# Tuning an antibody against a Rieske domain protein

The target is a Rieske domain-containing protein from Corynebacterium: MTICSRRMFLLGSATTFAGAYLAACGSEPSAEIAATDIPVGSGIIVDGVIFTQPKEGEFKAYSQTCPHQQNPITEIDGMTATCPAHHTSYNLQDGSVIEGPGRDPLKEYEVSQEGSMVSTA

The starting binder is an antibody Fv: VH: EVKLVESGGGVVQPGGSRKLSCAASGFTFSKAHMAWVRQAPGKGPEWVTFIEAVFGDTYYADTVTGRFTISRENAKNTLHLEMSSLRSEDTAMYYCTRPTDIVTITYQEPVWGAGTTVTVSS VL: DIVLTQSPASLAVSLGQRATISCRASESLSSPRSNFIQWFQQKPGQPPRLLIHGASNLASGVPARFSGSGSGTDFSLNIHPVEEDDFAMYFCQQILFYHQTFGGGTKLEIK

In silico complex, binder last:
Amino acid sequence: MTICSRRMFLLGSATTFAGAYLAACGSEPSAEIAATDIPVGSGIIVDGVIFTQPKEGEFKAYSQTCPHQQNPITEIDGMTATCPAHHTSYNLQDGSVIEGPGRDPLKEYEVSQEGSMVSTA
Amino acid sequence: EVKLVESGGGVVQPGGSRKLSCAASGFTFSKAHMAWVRQAPGKGPEWVTFIEAVFGDTYYADTVTGRFTISRENAKNTLHLEMSSLRSEDTAMYYCTRPTDIVTITYQEPVWGAGTTVTVSS
Amino acid sequence: DIVLTQSPASLAVSLGQRATISCRASESLSSPRSNFIQWFQQKPGQPPRLLIHGASNLASGVPARFSGSGSGTDFSLNIHPVEEDDFAMYFCQQILFYHQTFGGGTKLEIK
């Protein structure tokens, strides 16, 4: 078995997430949260990831790091995430800039769901 | 009890290299941002480098960029600082820190180790 | 990097009097909900000790004679009444960015 990392060790019990197929060689980090803990029509920050549920049962994930000047995004209001540094706001539906000096969208992570748990790959 | 213990300091010649380590205990290391802060004799603290929790992105002060590398071994609860091309101005006490977490979860006070001294002596 | 300018660099104060230390940031450290600044005390041979977080909140175990205020780019640490244990170095730190820079420090001395 040509498994490259302790990430596969964490998934190797085959308790068996679709996410196991998204693990890359080398310890790919991930974050996870119960689907019921992600507010519908809003988001929550866990372990440097913004998890959002635009509609019930639909999930997206983004890096908490603001691409404008590399600081953490700390404010979420509905489907809008706002960076505290220069007030760039982002649409959590697609990560795009709504307003402010930022030019790049939020970095999006692929997301998977296994039962009640949502995780990044 | 949250605890950070640095090691690896000592005397080194200009242009030399040194690796510092920091043993962490009393908290979930893999979920904490970590940083190195240094303090030259008679000077204030200077932020050196920062590594994010989980995904591990790294950030460096301009004064050390290209010469220092921060890394973490989450399985061993250990933070590292690899220093190369050392200069006399790198002489300082080096502190391992768990900085204030500024994500929207519960405030946590920063934690400082006792420090380890690196002396760059010609 | 955000530059933090502390003033004064040195301050001599009699016991029982007030000490006021200022920290000016090159950019705002405030959002509607938060101030991204901390204050530390440091005595010789020790790492810094947190005094104030969020501009005005006392850290655990810090006596009430310490207080903090300010917003935007201008912040202050106030010590009243000054006691013998308070003669030390004081630093502000910004935590808005991952590169969490410090002020240059203020030495508080007995007058």
């Amino acid at each position: 078995m040509t498994i490259c990392s302790r990430r596969m060790f964490l998934l190797g019990s085959a308790t068996t997430f679709a996410g196991a197929y998204l693990a890359a060689c080398g310890s790919e980090p991930s974050a996870e949260i119960a689907a019921t803990d992600i507010p519908v029509g809003s988001g929550i920050i866990v372990d440097g990831v913004i998890f959002t549920q635009p509609k019930e049962g639909e999930f997206k994930a983004y890096s908490q790091t603001c691409p404008h000047q590399q600081n953490p995004i700390t404010e979420i209001d509905g489907m809008t995430a706002t960076c505290p540094a220069h007030h760039t706001s982002y649409n959590l539906q697609d990560g795009s800039v709504i307003e402010g000096p930022g030019r790049d969208p939020l970095k999006e992570y692929e997301v998977s769901q296994e039962g009640s748990m949502v995780s990044t790959a | 009890e949250v605890k950070l213990v640095e090691s690896g300091g000592g005397v080194v010649q200009p242009g030399g290299s040194r690796k510092l380590s920091c043993a962490a205990s009393g908290f979930t290391f893999s979920k904490a941002h970590m940083a190195w802060v240094r303090q030259a004799p008679g000077k204030g603290p200077e932020w050196v480098t920062f590594i994010e929790a989980v995904f591990g992105d790294t950030y460096y002060a301009d004064t050390v960029t290209g010469r220092f590398t921060i890394s973490r071994e989450n399985a061993k609860n250990t933070l590292h600082l690899e220093m190369s091309s050392l200069r006399s101005e790198d002489t300082a006490m080096y502190y391992c820190t768990r900085p204030t977490d500024i994500v929207t979860i519960t405030y946590q006070e920063p934690v400082w180790g006792a420090g380890t001294t690196v002396t760059v002596s010609s | 990097d955000i530059v933090l300018t502390q003033s004064p660099a040195s301050l001599a104060v009699s016991l029982g009097q007030r000490a006021t230390i200022s920290c000016r940031a090159s950019e705002s450290l405030s959002s509607p909900r938060s101030n991204f600044i901390q204050w530390f005390q440091q005595k010789p041979g020790q790492p810094p000790r947190l005094l104030i977080h969020g501009a005005s909140n006392l850290a655990s175990g810090v006596p009430a004679r310490f207080s903090g205020s300010g917003s935007g780019t201008d912040f202050s640490l106030n010590i009243h009444p000054v006691e013998e244990d308070d003669f030390a170095m004081y630093f502000c730190q910004q935590i808005l960015f991952y590169h969490q820079t410090f002020g240059g420090g203020t030495k508080l001395e007995i007058k």

The site spans target strands and loops, offering acidic D47 and E75, polar T65 and T74, and nonpolar surfaces around V49 and P84. Residues are numbered sequentially along each chain, not by an antibody scheme. All structures and binding outcomes here are computed, not measured. Each mutant is compared with its parent, the best design so far.

## Heavy-chain E52Y+V103I

Heavy-chain E52 hydrogen-bonds to target T65, while V103 grazes target Q64. Is the E52Y+V103I mutant worth pursuing for binding?

Prediction: No, it binds far worse. No reliable pose emerges. The larger side chains may crowd the interface, but neither can be singled out.

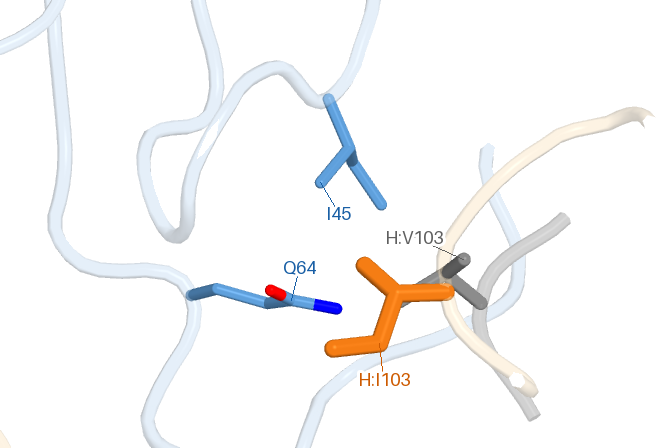
Heavy-chain V103I near target I45 and Q64, with the old side chain gray, the new one orange and target residues blue. Each close-up shows one of several predicted models, with close polar atoms joined by dashes; the text counts only contacts that most of the models share.

## Heavy-chain K31R + light-chain F36Y

Heavy-chain K31 forms a salt bridge with target D47, and light-chain F36 rests against target P84. Any binding penalty from K31R+F36Y?

Prediction: None; it's a bonus, and this mutant becomes the parent. Arginine preserves the salt bridge. Tyrosine keeps the P84 contact and hydrogen-bonds to target T74 and E75. Elsewhere, heavy-chain V54 gains target P29, while heavy-chain E52 loses its hydrogen bond and Y59 its packing. The added hydroxyl plausibly helps, though neither substitution is tested alone.

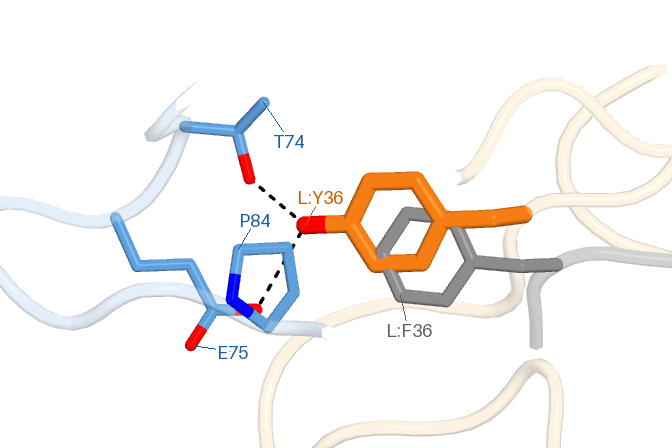
Light-chain F36Y beside target T74, E75 and P84.

## Heavy-chain I105Y

Heavy-chain I105, in CDR-H3, lies against target I44. Could I105Y give the binder a tighter hold?

Prediction: No, the hold stays similar, and the parent stands. In a shifted pose, tyrosine meets target E75 and hydrogen-bonds to the I76 backbone. Heavy-chain E52 and T104 also gain hydrogen bonds, so extra contacts need not mean a better design.

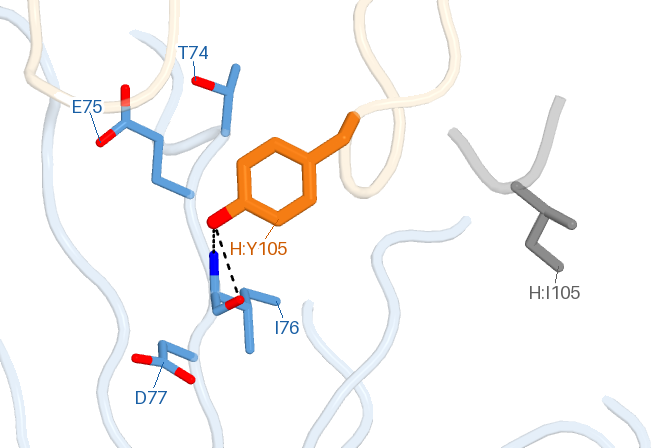
Heavy-chain I105Y near target T74, E75, I76 and D77, with the old binder laid onto the new pose.

## Heavy-chain I105N

Polar asparagine replaces the same isoleucine beside target I44. Does I105N make a better or a worse binder?

Prediction: Neither; it stays comparable and is not kept. Asparagine finds no lasting contact, suggesting that the I44 packing contributes little.

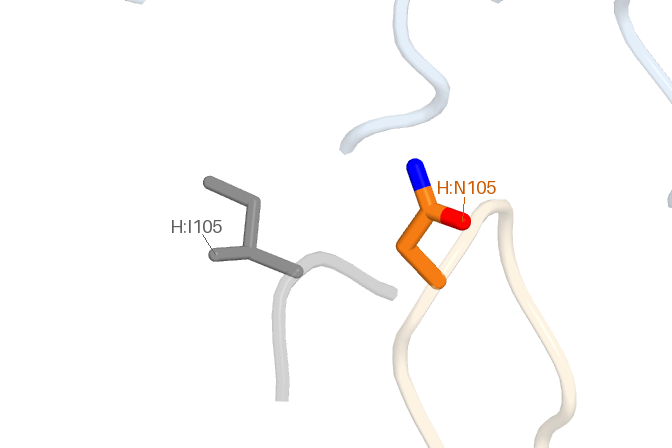
Heavy-chain I105N, with the old binder laid onto the new pose and no target residue close enough to draw.

## Heavy-chain A53L + light-chain S31N

Heavy-chain A53 has no stable target contact, whereas light-chain S31 hydrogen-bonds to target E75. Is A53L+S31N worth pursuing?

Prediction: No, it binds far worse, with no trustworthy pose. Asparagine may fit poorly where serine's small hydroxyl meets E75, or leucine may distort CDR-H2.

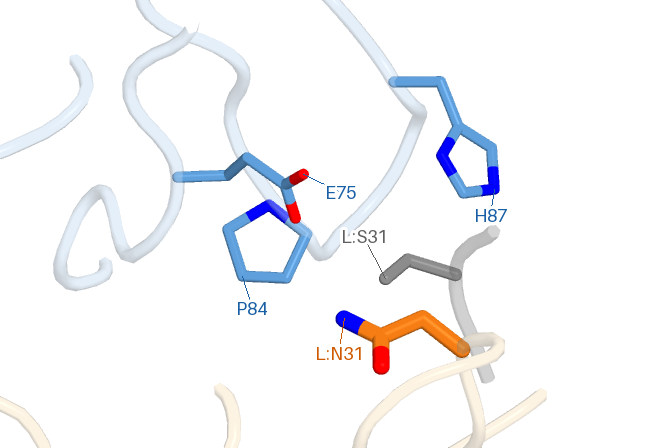
Light-chain S31N near target E75, P84 and H87.

## Heavy-chain F55L + light-chain R33S

Heavy-chain F55 nestles among target P29, S30, V49 and Y109. Light-chain R33 lies along target E75 and hydrogen-bonds to the I76 backbone. Any binding penalty from F55L+R33S?

Prediction: Yes, a penalty. The pose moves, leucine retains only Y109, and serine just brushes E75. Both shorter side chains give up contacts, so either could explain the decline.

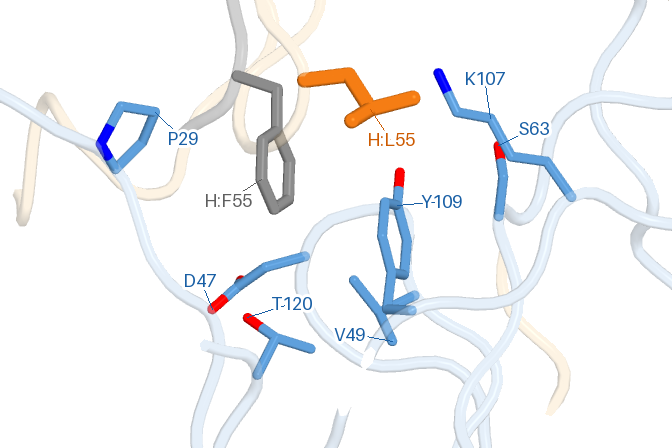
Heavy-chain F55L with nearby target residues including P29, V49 and Y109.

## Heavy-chain F55W + light-chain S31D

Heavy-chain F55, against target V49 and Y109, becomes tryptophan, while light-chain S31, bonded to target E75, becomes aspartate. Could F55W+S31D tighten the hold?

Prediction: No, a far looser hold. There is no dependable pose to inspect. Aspartate may repel E75, and tryptophan may be too large for the phenylalanine's space.

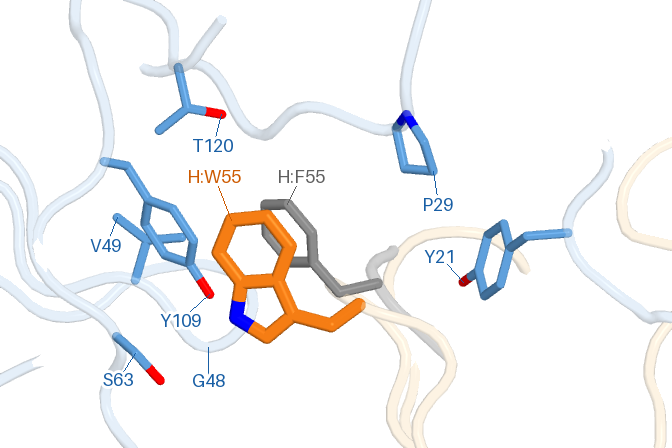
Heavy-chain F55W laid onto the earlier design's pose, near target residues including P29, V49 and Y109.

## Heavy-chain V103L + light-chain R33Y

Heavy-chain V103 sits against target I45, and light-chain R33 engages target E75 and I76. Does V103L+R33Y make a better or a worse binder?

Prediction: A worse binder. Leucine only skims I45, and tyrosine keeps E75 but loses the I76 backbone bond. As the pose shifts, heavy-chain E52 regains its hydrogen bond, but V54 leaves target P29, S30 and D47. Both R33 replacements accompany declines, hinting that arginine's reach and charge matter.

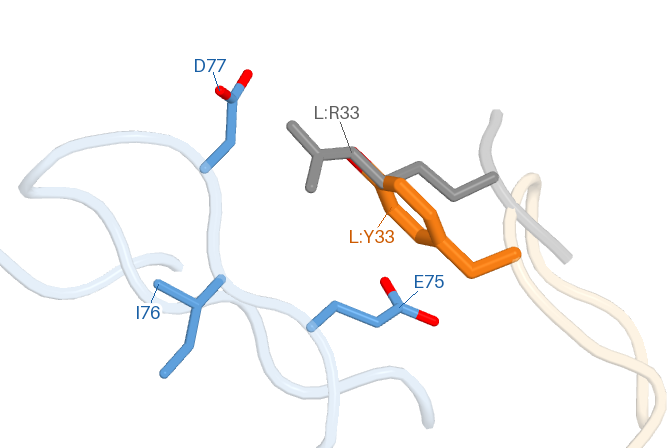
Light-chain R33Y beside target E75, I76 and D77.

## Light-chain E27D+Y98L

Light-chain E27 hydrogen-bonds to target H86. Light-chain Y98 bonds to target T65 and lies across Q70, N71 and P72. Is E27D+Y98L worth pursuing?

Prediction: No, it binds far worse, and its placement is uncertain. Aspartate may fall short of H86, while leucine lacks tyrosine's broad ring and hydroxyl.

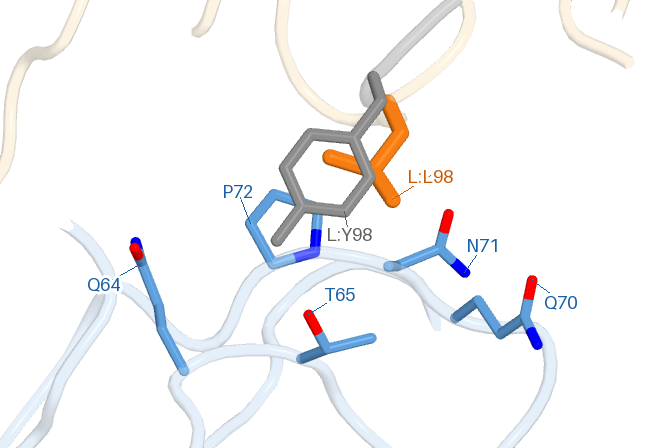
Light-chain Y98L near target Q64, T65, Q70, N71 and P72.

## Light-chain Y36K

Light-chain Y36, in CDR-L1, hydrogen-bonds to target T74 and E75 and leans on P84. Any binding penalty from Y36K?

Prediction: Yes, a large penalty, with no convincing pose. This lone substitution shows that the position matters. A positive charge near E75 apparently cannot replace the ring that both phenylalanine and tyrosine set against P84.

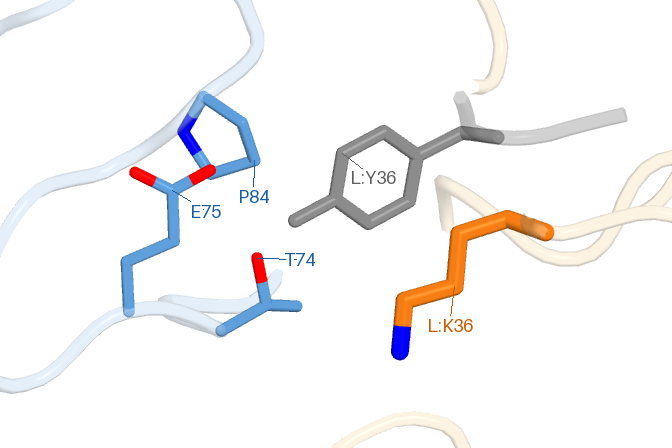
Light-chain Y36K beside target T74, E75 and P84.

## Heavy-chain I105Y + light-chain L96W

Heavy-chain I105 touches target I44, and light-chain L96 fits against target P84 and A85. Could I105Y+L96W give a tighter hold?

Prediction: No, a much looser hold, without a reliable pose. Because I105Y alone is neutral in this parent, suspicion falls on tryptophan, which probably overfills the space beside P84 and A85.

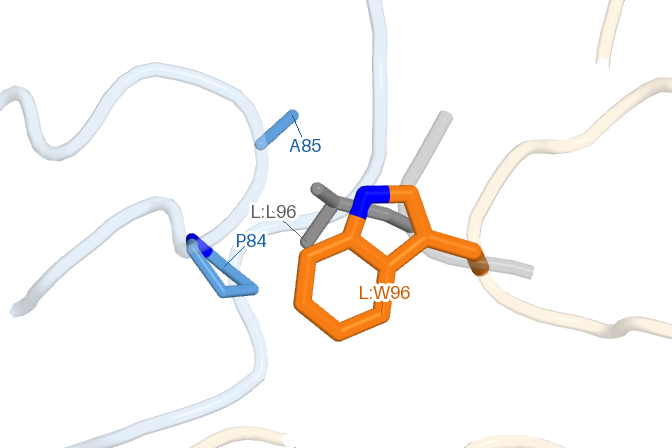
Light-chain L96W beside target P84 and A85.

## Light-chain S34N+F97Q

Light-chain S34 has no consistent target contact, while F97, in CDR-L3, rests on target N71 and A85. Does S34N+F97Q make a better or a worse binder?

Prediction: A better binder, and the new parent. The pose shifts, asparagine grazes target E75, and glutamine keeps N71 but releases A85. Heavy-chain V54 loses target P29. An amide may suit polar N71 better than a phenyl ring does, but the contacts do not clearly explain the gain.

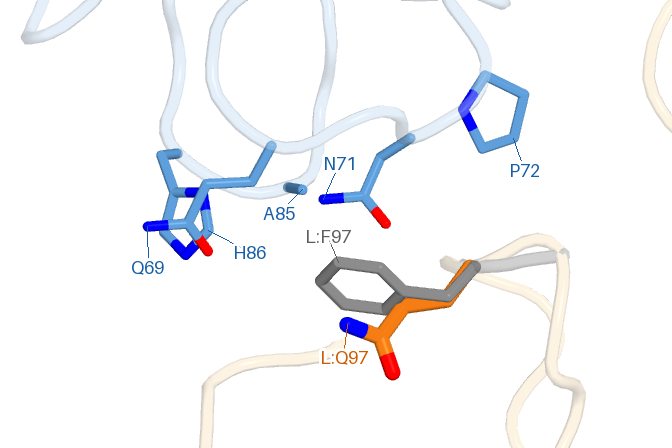
Light-chain F97Q near target Q69, N71, P72, A85 and H86.

## Heavy-chain D101E+I105Y

In this parent, neither heavy-chain D101 nor I105 steadily touches the target. Is D101E+I105Y worth pursuing?

Prediction: Yes, it binds better, and both substitutions carry forward. Neither new side chain makes a lasting contact, but the pose moves. Heavy-chain T104 gains a backbone-to-backbone hydrogen bond with target T74, heavy-chain V103 loses its packing there, and heavy-chain V54 recovers target P29. The benefit may be indirect, through repositioning of CDR-H3. I105Y was neutral in a different parent, so credit here remains unassigned.

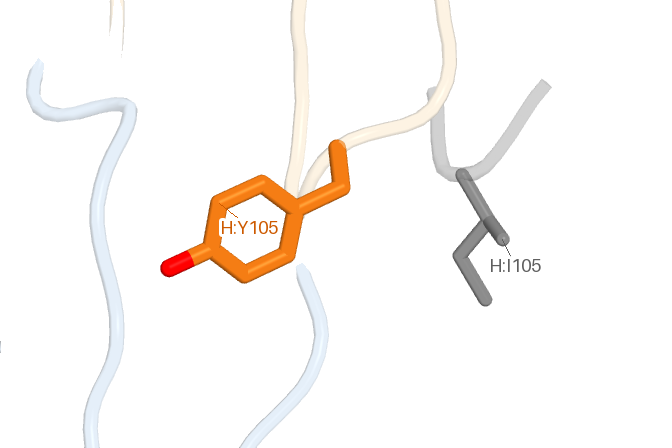
Heavy-chain I105Y, with the old binder laid onto the new pose and no target residue within drawing range.

## Heavy-chain E52M

Heavy-chain E52, in CDR-H2, now only brushes target T65. Any binding penalty from E52M?

Prediction: None; it's a bonus, and the substitution stays. The pose shifts, with methionine lightly touching target G48 and T65. Such faint contacts explain little, though removing a poorly paired charge may make this surface easier to bury.

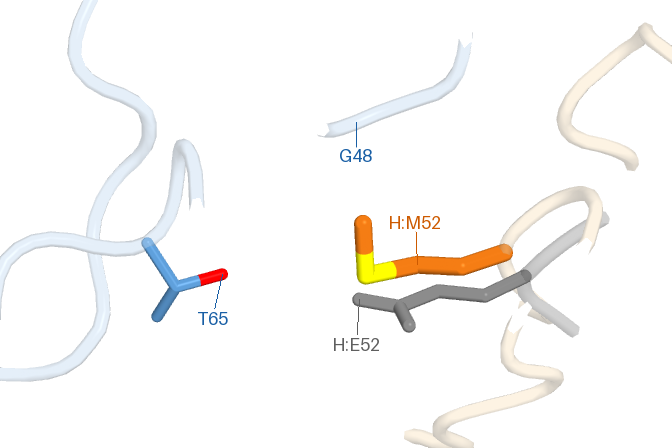
Heavy-chain E52M beside target G48 and T65.

## What this target wants

The best design combines heavy-chain K31R+E52M+D101E+I105Y with light-chain S34N+F36Y+F97Q. It is predicted to bind far better than the start, with a confidently modelled interface.

Its sequence is: VH: EVKLVESGGGVVQPGGSRKLSCAASGFTFSRAHMAWVRQAPGKGPEWVTFIMAVFGDTYYADTVTGRFTISRENAKNTLHLEMSSLRSEDTAMYYCTRPTEIVTYTYQEPVWGAGTTVTVSS VL: DIVLTQSPASLAVSLGQRATISCRASESLSSPRNNYIQWFQQKPGQPPRLLIHGASNLASGVPARFSGSGSGTDFSLNIHPVEEDDFAMYFCQQILQYHQTFGGGTKLEIK

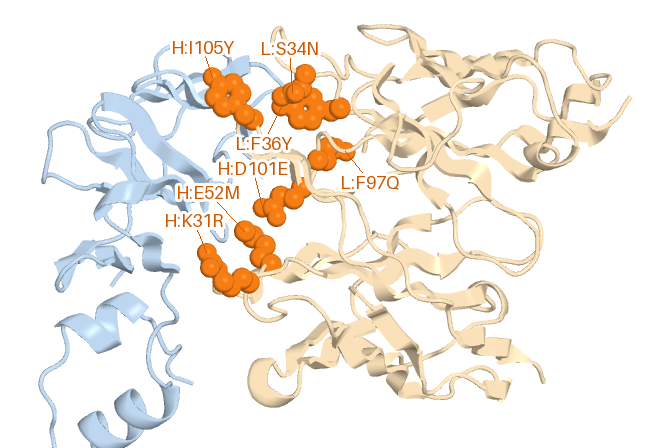
The final complex, with the target pale blue, the binder pale orange and side chains that differ from the start as orange spheres.

On the heavy chain, the predictions favor a positive residue at 31 for target D47, phenylalanine at 55 against target V49 and Y109, and compact nonpolar side chains at 54 and 103. The backbone of heavy-chain T104 pairs with target T74, and methionine is preferred over glutamate at heavy-chain 52.

On the light chain, they favor small, polar S31, long, positive R33 and aromatic Y36 around target E75. Light-chain L96 supplies moderate bulk against target P84 and A85, and light-chain E27 reaches target H86. Light-chain Q97 and Y98 cover the target loop around N71, with the tyrosine also bonding to target T65.

The clearest predicted liability is trading the light-chain Y36 ring for lysine. Paired substitutions give more tentative warnings against resizing heavy-chain F55, enlarging heavy-chain V103 or light-chain L96, and disrupting the hydrogen bonds of light-chain E27, S31, R33 or Y98.